# Substitutions in a nanobody designed against a GCN5-like N-acetyltransferase

The starting design was a 114-residue nanobody (VHH) lying across the helices and C-terminal segment of a GCN5-like N-acetyltransferase from Burkholderiales. All structures and outcomes described here came from computation, not from experiment.

Target sequence: MATCCDVFCVLGSERERMTVLMLRPPVAADYAAVATWIPDAAACVRWAGPQLAYPFDAGALPQLLAVEHGASYALCGAHGALLGFGQYRLRQPGTAHLCRIIVAPEARGQGMGKALCRLLIDEASRATAADAVTLRVYRDNLAAYALYLELGFVPTDEEADAEALMMKLTLKA

Starting binder: DVQLQESGGGLVQAGGSLRLSCAASGSIFDFSWLGWWRQAPGKEREFVARILLTGYTKLADSVKGRFTISIDSAENTLALQMNRLKPEDTAVYYCFAKGGGEYWGQGTQVTVSS

A model of the two together, with the target as the first chain:
Amino acid sequence: MATCCDVFCVLGSERERMTVLMLRPPVAADYAAVATWIPDAAACVRWAGPQLAYPFDAGALPQLLAVEHGASYALCGAHGALLGFGQYRLRQPGTAHLCRIIVAPEARGQGMGKALCRLLIDEASRATAADAVTLRVYRDNLAAYALYLELGFVPTDEEADAEALMMKLTLKA
Amino acid sequence: DVQLQESGGGLVQAGGSLRLSCAASGSIFDFSWLGWWRQAPGKEREFVARILLTGYTKLADSVKGRFTISIDSAENTLALQMNRLKPEDTAVYYCFAKGGGEYWGQGTQVTVSS
């Protein structure tokens, strides 16, 4: 098994000595843990969309979350601790889409969401050669919206609806 | 309020090397990605190189094999190593950072004499 690569992270309100964070392919235990992070059907719809039935069998999540022209990742920290999950998929030539982003409950409020998104952007760009990255965010999720603005995403009119916005980050000026 | 400052430009003979640096007033790791652009006299500004914070890079075709973009975390700087310089590399080189906004440095002149 390959060792964790050094990546950048920021914890809390002050900069601390960095914790090494990395993405890796999820294993069965990761999917089992992610399943425990989804407490009800409403949370499941917000995380994974209306086409993932709740309740679901954790053992079936790898198949239920499969994405064409994309990949799933576990965010891990020191000693392999599971801190989050997310995916990218190729939306169209030159554009990758981030989806199903979630941080472990005990790791929330510590900058892990920003770190996860940064790593997913980088991996999606590396894997697909994309020069743009998109994601959807619920309009009432003000914290996620603000985080995405800090990363350089801007809202677009594409595929927006009453509940959610599409946001886009360009990787070429 | 983000400020970017380039350094390392100057006059060099064709075939020579230069290393440009870009210092940021805040941590460069607070951005999503960084890059270099250049503008030759009478021409539009053009892309040279970008780097994502995990180290993944993209370079313009005209500089592949000759230029390397990198981040120096200890110095909190973005760098551009330019080797085998040609007269057509003569331009003002600009540091760029993307985060909540788009930030540009003031530029540094690189002049390559034949």

Residues are numbered sequentially along each chain, without an antibody numbering scheme. In the starting model, the binder's CDR1 hydrogen-bonded to target R15, R118 and L151, and its W33 lay along target T170 to A173. CDR2 covered the target helix bearing D122, S125 and R126, while binder R50 and K58 formed salt bridges with target D131. CDR3 made backbone hydrogen bonds with target E150 and G152. Each candidate was made from the running best and compared with it.

## 1. S32T

With S32T in CDR1, the modelled complex seemed more tightly bound. Binder S32 had hydrogen-bonded to the backbone of target L151, and threonine did the same. Threonine keeps the hydroxyl and adds a methyl group, which may have filled space or steadied the loop, although no new contact explained the gain. S32T was carried forward.

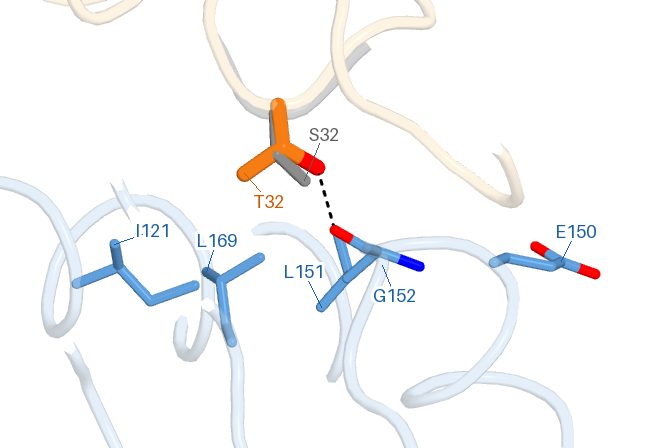
Binder S32T beside target I121, L151 and G152, with the old side chain gray, the new one orange and the target's residues blue. The close-ups each come from a single predicted structure, whose polar contacts are dashed; a bond that most other predictions lack is treated as absent in the text.

## 2. G100K

G100K in CDR3 was predicted to be about neutral for binding. Binder G100 had made a backbone-to-backbone hydrogen bond with target E150. Lysine preserved it and added packing against target L149 and E150, without evident benefit. The useful contact here therefore probably belonged to the main chain. Glycine was retained.

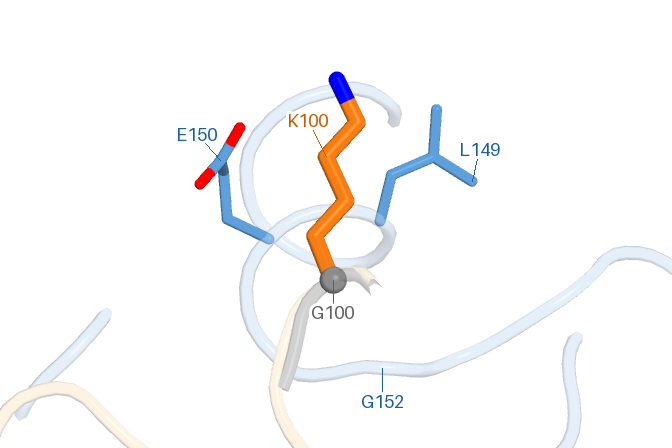
Binder G100K beside target L149, E150 and G152.

## 3. T32F

Predicted binding after T32F was much weaker. Binder T32 had hydrogen-bonded to the backbone of target L151, whereas the variant could not be placed reliably on the target. Phenylalanine has no hydroxyl, and its ring was probably too large for a site that accommodated serine and threonine. Threonine stayed.

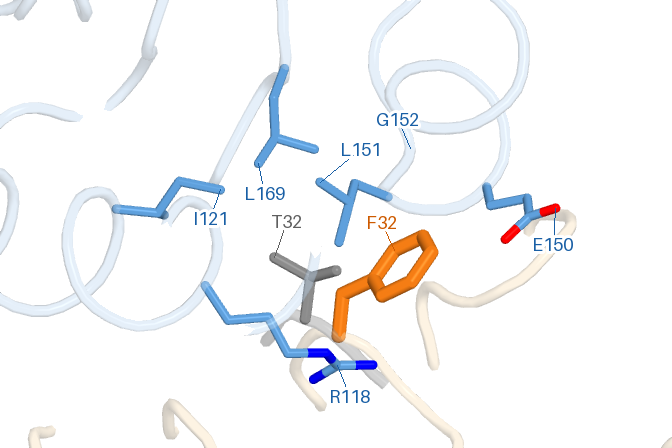
Binder T32F beside target R118, I121 and L151.

## 4. W33P

The binder with W33P in CDR1 was predicted to fall far short of the running best. Binder W33 had packed along target T170, L171, K172 and A173 and hydrogen-bonded to the T170 backbone. With proline, no dependable binding arrangement emerged. Proline offers neither the broad indole surface nor a hydrogen-bond donor, and either loss could have mattered. The substitution was discarded.

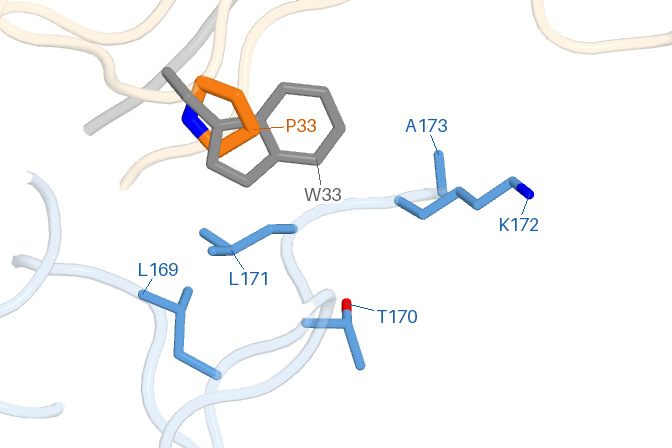
Binder W33P, overlaid on the earlier design's pose, with target L169 to A173.

## 5. F29Y, R50Q and L53Y

The variant with F29Y in CDR1 and R50Q and L53Y in CDR2 was predicted to be a much weaker binder than the running best. Its position on the target was uncertain. Binder F29 had made a backbone hydrogen bond to target R118, and binder L53 had only grazed the target. Binder R50 had hydrogen-bonded to target S125 and L171 and formed a salt bridge with D131, which neutral glutamine cannot do. The three effects could not be separated, and none of the substitutions was kept.

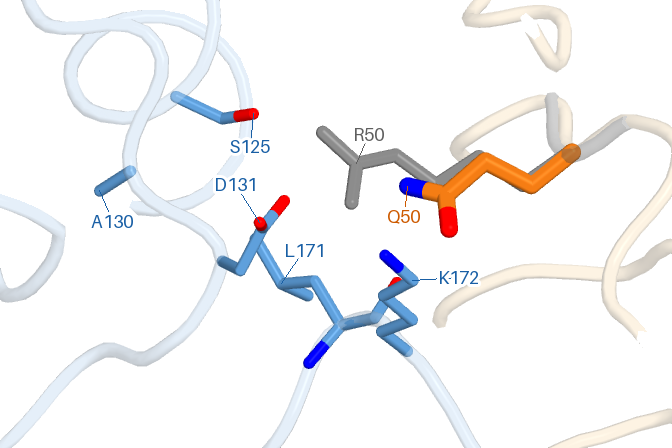
Binder R50Q, overlaid on the earlier design's pose, with target S125, D131 and L171.

## 6. W33N

Our model estimated that W33N diminished binding. Where tryptophan had spanned target T170 to A173, asparagine packed only against L171 and made no hydrogen bond to T170. Binder L53 gained contacts with target R118 and D122, but others disappeared, including binder W104's packing on target A173. A small polar side chain apparently could not cover this extended segment. W33 was retained.

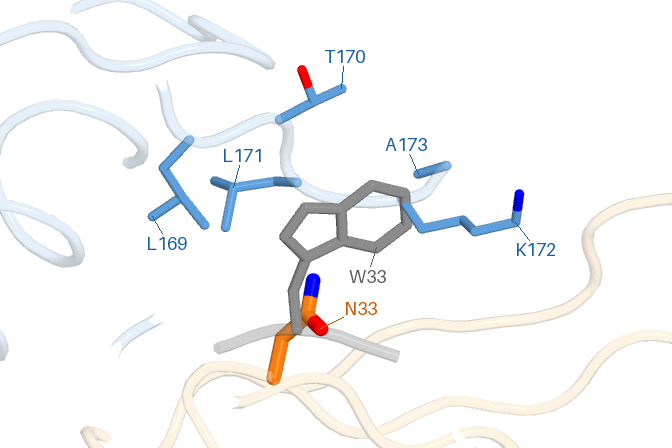
Binder W33N beside target L169 to A173.

## 7. L53I

With L53I in CDR2, the predicted complex seemed more tightly bound. Leucine had made only marginal contact with target R118 and D122, whereas isoleucine packed against R118, as did the neighboring binder T54. Hydrogen bonds from binder R50 to target S125 and from the T54 backbone to target D122 were lost. Branching nearer the backbone may have brought nonpolar surface against the arginine's aliphatic stem, outweighing those losses. L53I joined S32T in the running best.

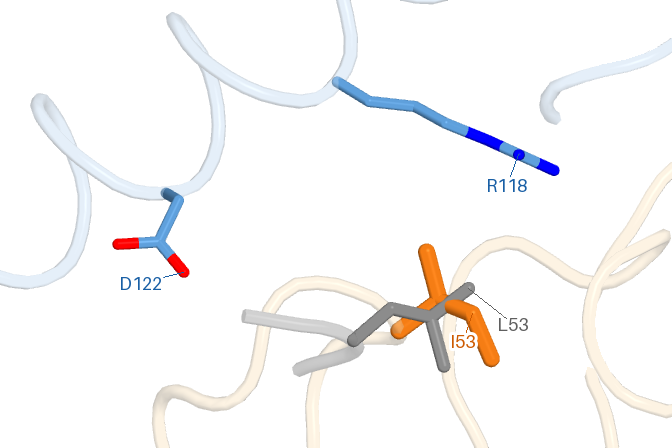
Binder L53I beside target R118 and D122.

## 8. F31T, T32W and W33V

Together, F31T, T32W and W33V in CDR1 were predicted to be highly unfavorable for binding. The original binder residues had hydrogen-bonded to target R118, L151 and T170, respectively, and the variant yielded no trustworthy complex. Added bulk at position 32 and the loss of tryptophan at 33 both echoed earlier setbacks, but neither could be singled out here. All three were discarded.

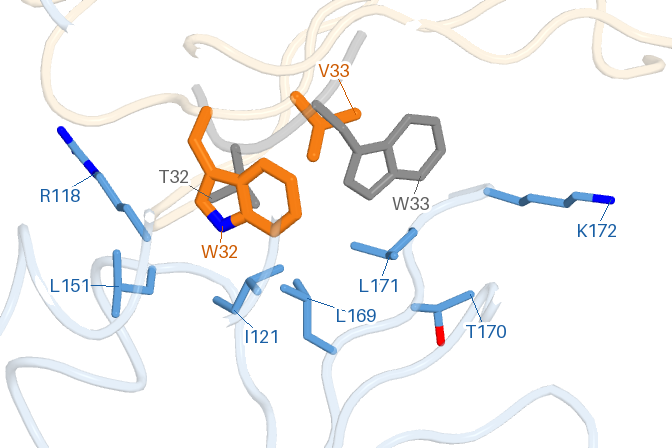
Binder T32W and W33V with target R118, L151 and L169 to K172.

## 9. G55W

Computed binding after G55W in CDR2 was much weaker. Binder G55 had lain at the edge of contact with target D122 and R126. Tryptophan found no stable partner, and the binder shifted on the target. Two hydrogen bonds returned, but binder T54 and W104 lost their packing on target R118 and A173, respectively. The large ring may have displaced the loop while contributing nothing itself. Glycine stayed.

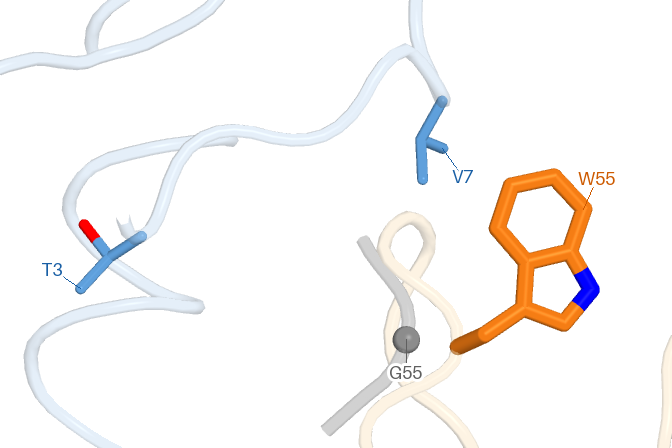
Binder G55W with target T3 and V7.

## 10. G55T

The binder with G55T was predicted to underperform the running best by a wide margin. Threonine also made no lasting target contact, and binder I53 and T54 both lost their packing on target R118. Since threonine is small, bulk alone was an unlikely explanation. A side chain with no partner on the target may have disturbed this turn without compensation. The candidate was dropped.

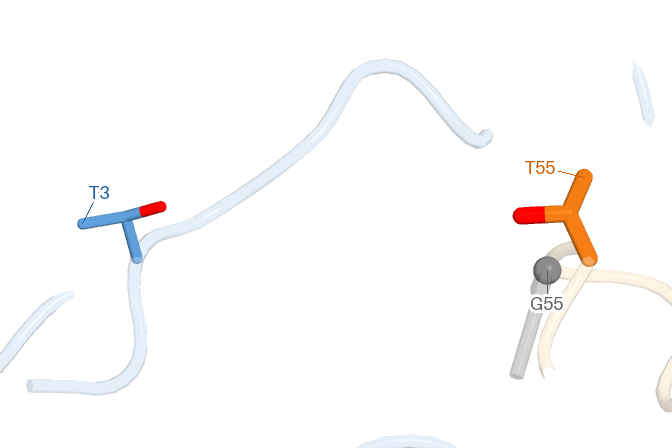
Binder G55T with target T3.

## 11. D30N, R50H and T54I

The variant with D30N in CDR1 and R50H and T54I in CDR2 was expected to be a far weaker binder than the running best. No reliable pose was found. Binder D30 had by now only brushed target R118, but binder R50 had paired with target D131, and binder T54 had hydrogen-bonded to target D122. Histidine is shorter than arginine and mostly uncharged, and isoleucine lacks a hydroxyl, so either could have contributed. The running best was unchanged.

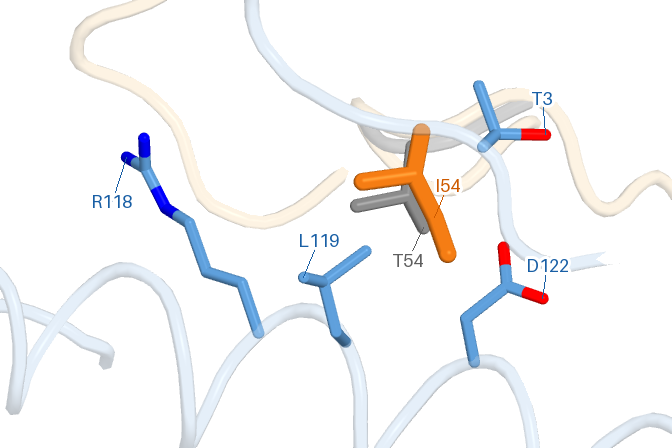
Binder T54I, overlaid on the earlier design's pose, with target R118, L119 and D122.

## 12. F29S, G55D and Y56N

Our model estimated that F29S in CDR1, combined with G55D and Y56N in CDR2, boosted binding. Binder S29 kept the backbone hydrogen bond to target R118. Binder D55 formed a salt bridge with target R15, a partner glycine had lacked, and binder I53 gained a backbone hydrogen bond to the same arginine. Binder Y56 had packed on target S125 and R126 and made a backbone hydrogen bond to D122. Asparagine instead packed on D122 and R126 and hydrogen-bonded to both the side chain and backbone of D122.

There were apparent costs. Binder R50 regained its hydrogen bond to target S125 but lost D131 and L171, and binder D30 came near the like-charged target E14. The new polar contacts plausibly outweighed these, although the comparison did not divide the credit. All three substitutions were carried forward.

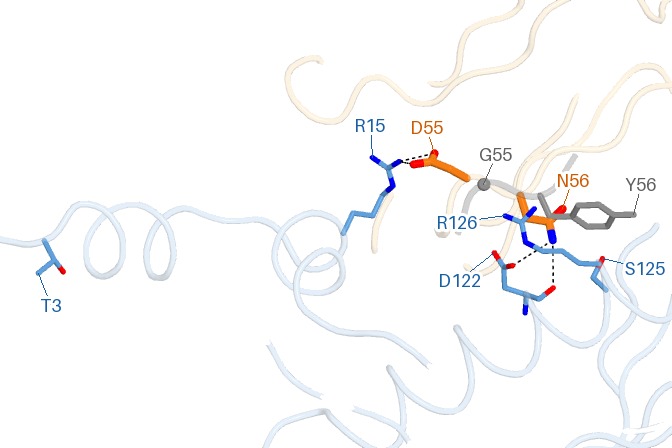
Binder Y56N and G55D with target R15, D122, S125 and R126.

## 13. W33V

With W33V alone, the modelled complex seemed far more loosely bound. Tryptophan had still covered target T170 to A173, and the valine variant had no well-defined placement. Valine is nonpolar but short and cannot hydrogen-bond through its side chain, suggesting that hydrophobicity alone was insufficient here. W33 stayed.

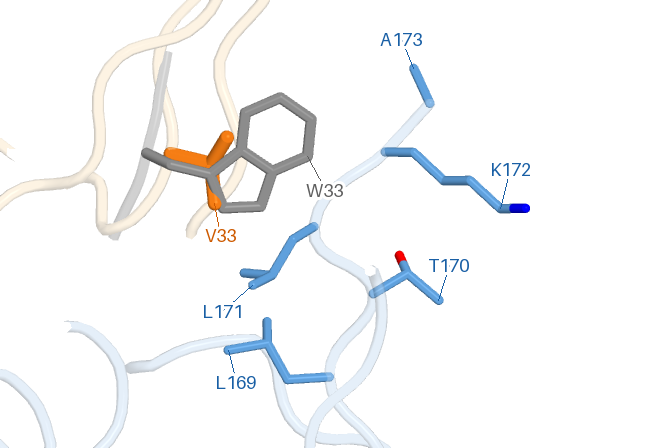
Binder W33V, overlaid on the earlier design's pose, with target L169 to A173.

## 14. L52Q

L52Q in CDR2 was predicted to be strongly unfavorable for binding. Binder L52 had packed against target I121 and D122, and with glutamine the complex could not be modelled with confidence. A polar amide was probably a poor match for the nonpolar surface of target I121. Leucine was retained.

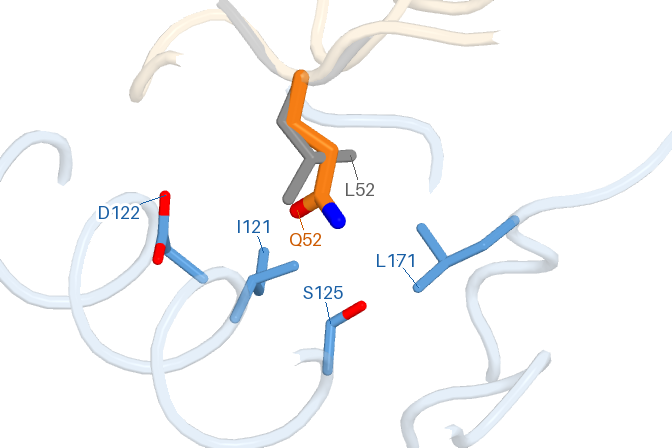
Binder L52Q, overlaid on the earlier design's pose, with target I121, D122, S125 and L171.

## 15. W33L

Predicted binding after W33L was much weaker. Like asparagine, leucine packed only on target L171 and lacked tryptophan's hydrogen bond to T170. Binder F47, R50 and K98 picked up contacts along the same target segment, but binder S29 and T54 lost contacts with target R118, and binder L52 with target I121. Tryptophan may thus also have held the binder in register on the neighboring helix. W33L was not kept.

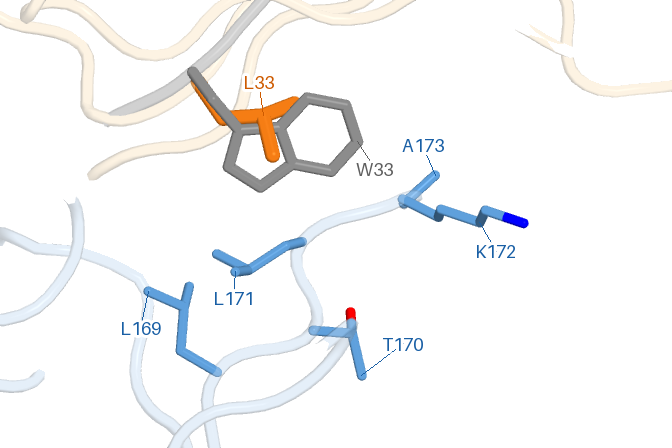
Binder W33L beside target L169 to A173.

## 16. L52P

The binder with L52P was predicted to trail the running best substantially. In place of leucine's packing on target I121 and D122, there was no credible pose. Proline is shorter and constrains the backbone. Taken with L52Q, this suggested that the site needed both the reach and the nonpolar character of leucine, which was retained.

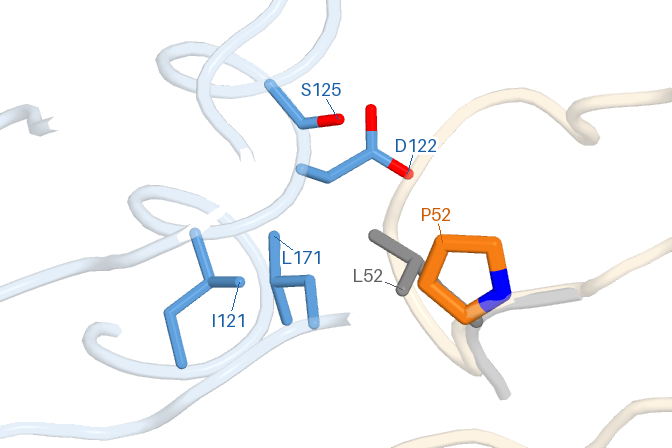
Binder L52P, overlaid on the earlier design's pose, with target I121, D122, S125 and L171.

## 17. N56Y

The N56Y variant was predicted to be a weaker binder than the running best. The restored tyrosine packed on target S125 and R126 but lacked asparagine's hydrogen bonds to target D122. Binder R50 recovered its bonds to target D131 and L171 while losing S125, and binder W33 lost its packing on target T170. This reversion isolated a contribution from N56, probably through its compact amide engaging D122. Asparagine stayed.

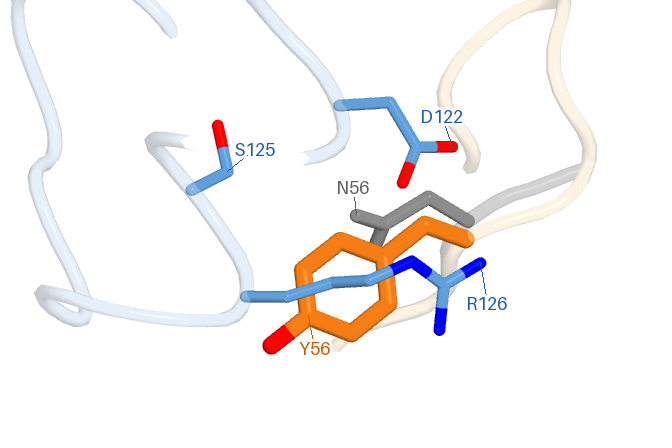
Binder N56Y beside target D122, S125 and R126.

## 18. I53A, T54S and D55K

Our model estimated that I53A, T54S and D55K in CDR2 together greatly diminished binding. Binder A53 lost isoleucine's contacts with target R15 and R118. Binder S54 kept the hydrogen bond to target D122 but no longer packed on R118. Binder K55 found no consistent partner, having replaced the acid paired with target R15 by a like charge. Reduced packing and charge reversal were both plausible causes, and none of the substitutions was kept.

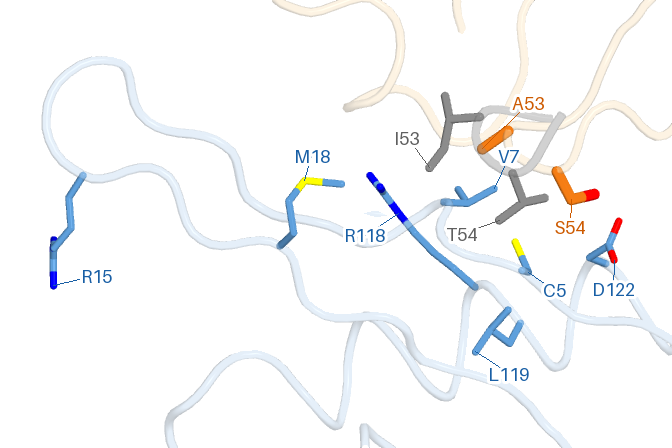
Binder T54S and I53A with target R15, M18, R118 and D122.

## Final design

The best design overall was candidate 12, carrying F29S, S32T, L53I, G55D and Y56N. It was predicted to bind far better than the starting design, with a confidently modelled interface.

Final binder: DVQLQESGGGLVQAGGSLRLSCAASGSISDFTWLGWWRQAPGKEREFVARILITDNTKLADSVKGRFTISIDSAENTLALQMNRLKPEDTAVYYCFAKGGGEYWGQGTQVTVSS

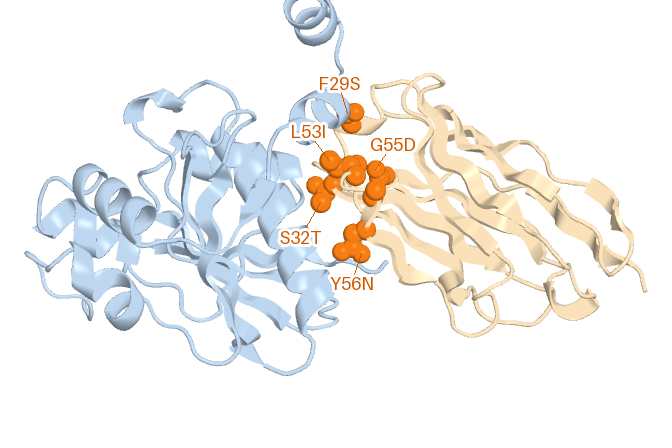
The whole final complex, with the target pale blue, the binder pale orange and side chains that differ from the start as orange spheres.

## What this target wants from a binder

The predictions favored a broad aromatic side chain along target T170 to A173, supplied by binder W33, which outperformed proline, asparagine, valine and leucine. Beside it, binder position 32 favored a small hydroxyl-bearing residue facing the backbone of target L151, with threonine preferred to serine.

Against the target helix bearing R118 and D122, the predictions favored nonpolar packing by binder L52 and I53 and hydrogen bonding by binder N56. Binder T54 did both, and binder D55 paired with target R15, although neither residue's contribution was isolated. Binder R50 was replaced only in combinations, and its salt bridge to target D131 was absent from the best design, where binder K58 still paired with that residue. CDR3 contributed backbone hydrogen bonds to target E150 and G152, and lysine at binder position 100 brought no predicted gain.

On the binder, the predictions argued against aromatic bulk at position 32, smaller residues at 33, glutamine or proline at 52, and side chains at 55 that find no partner on the target.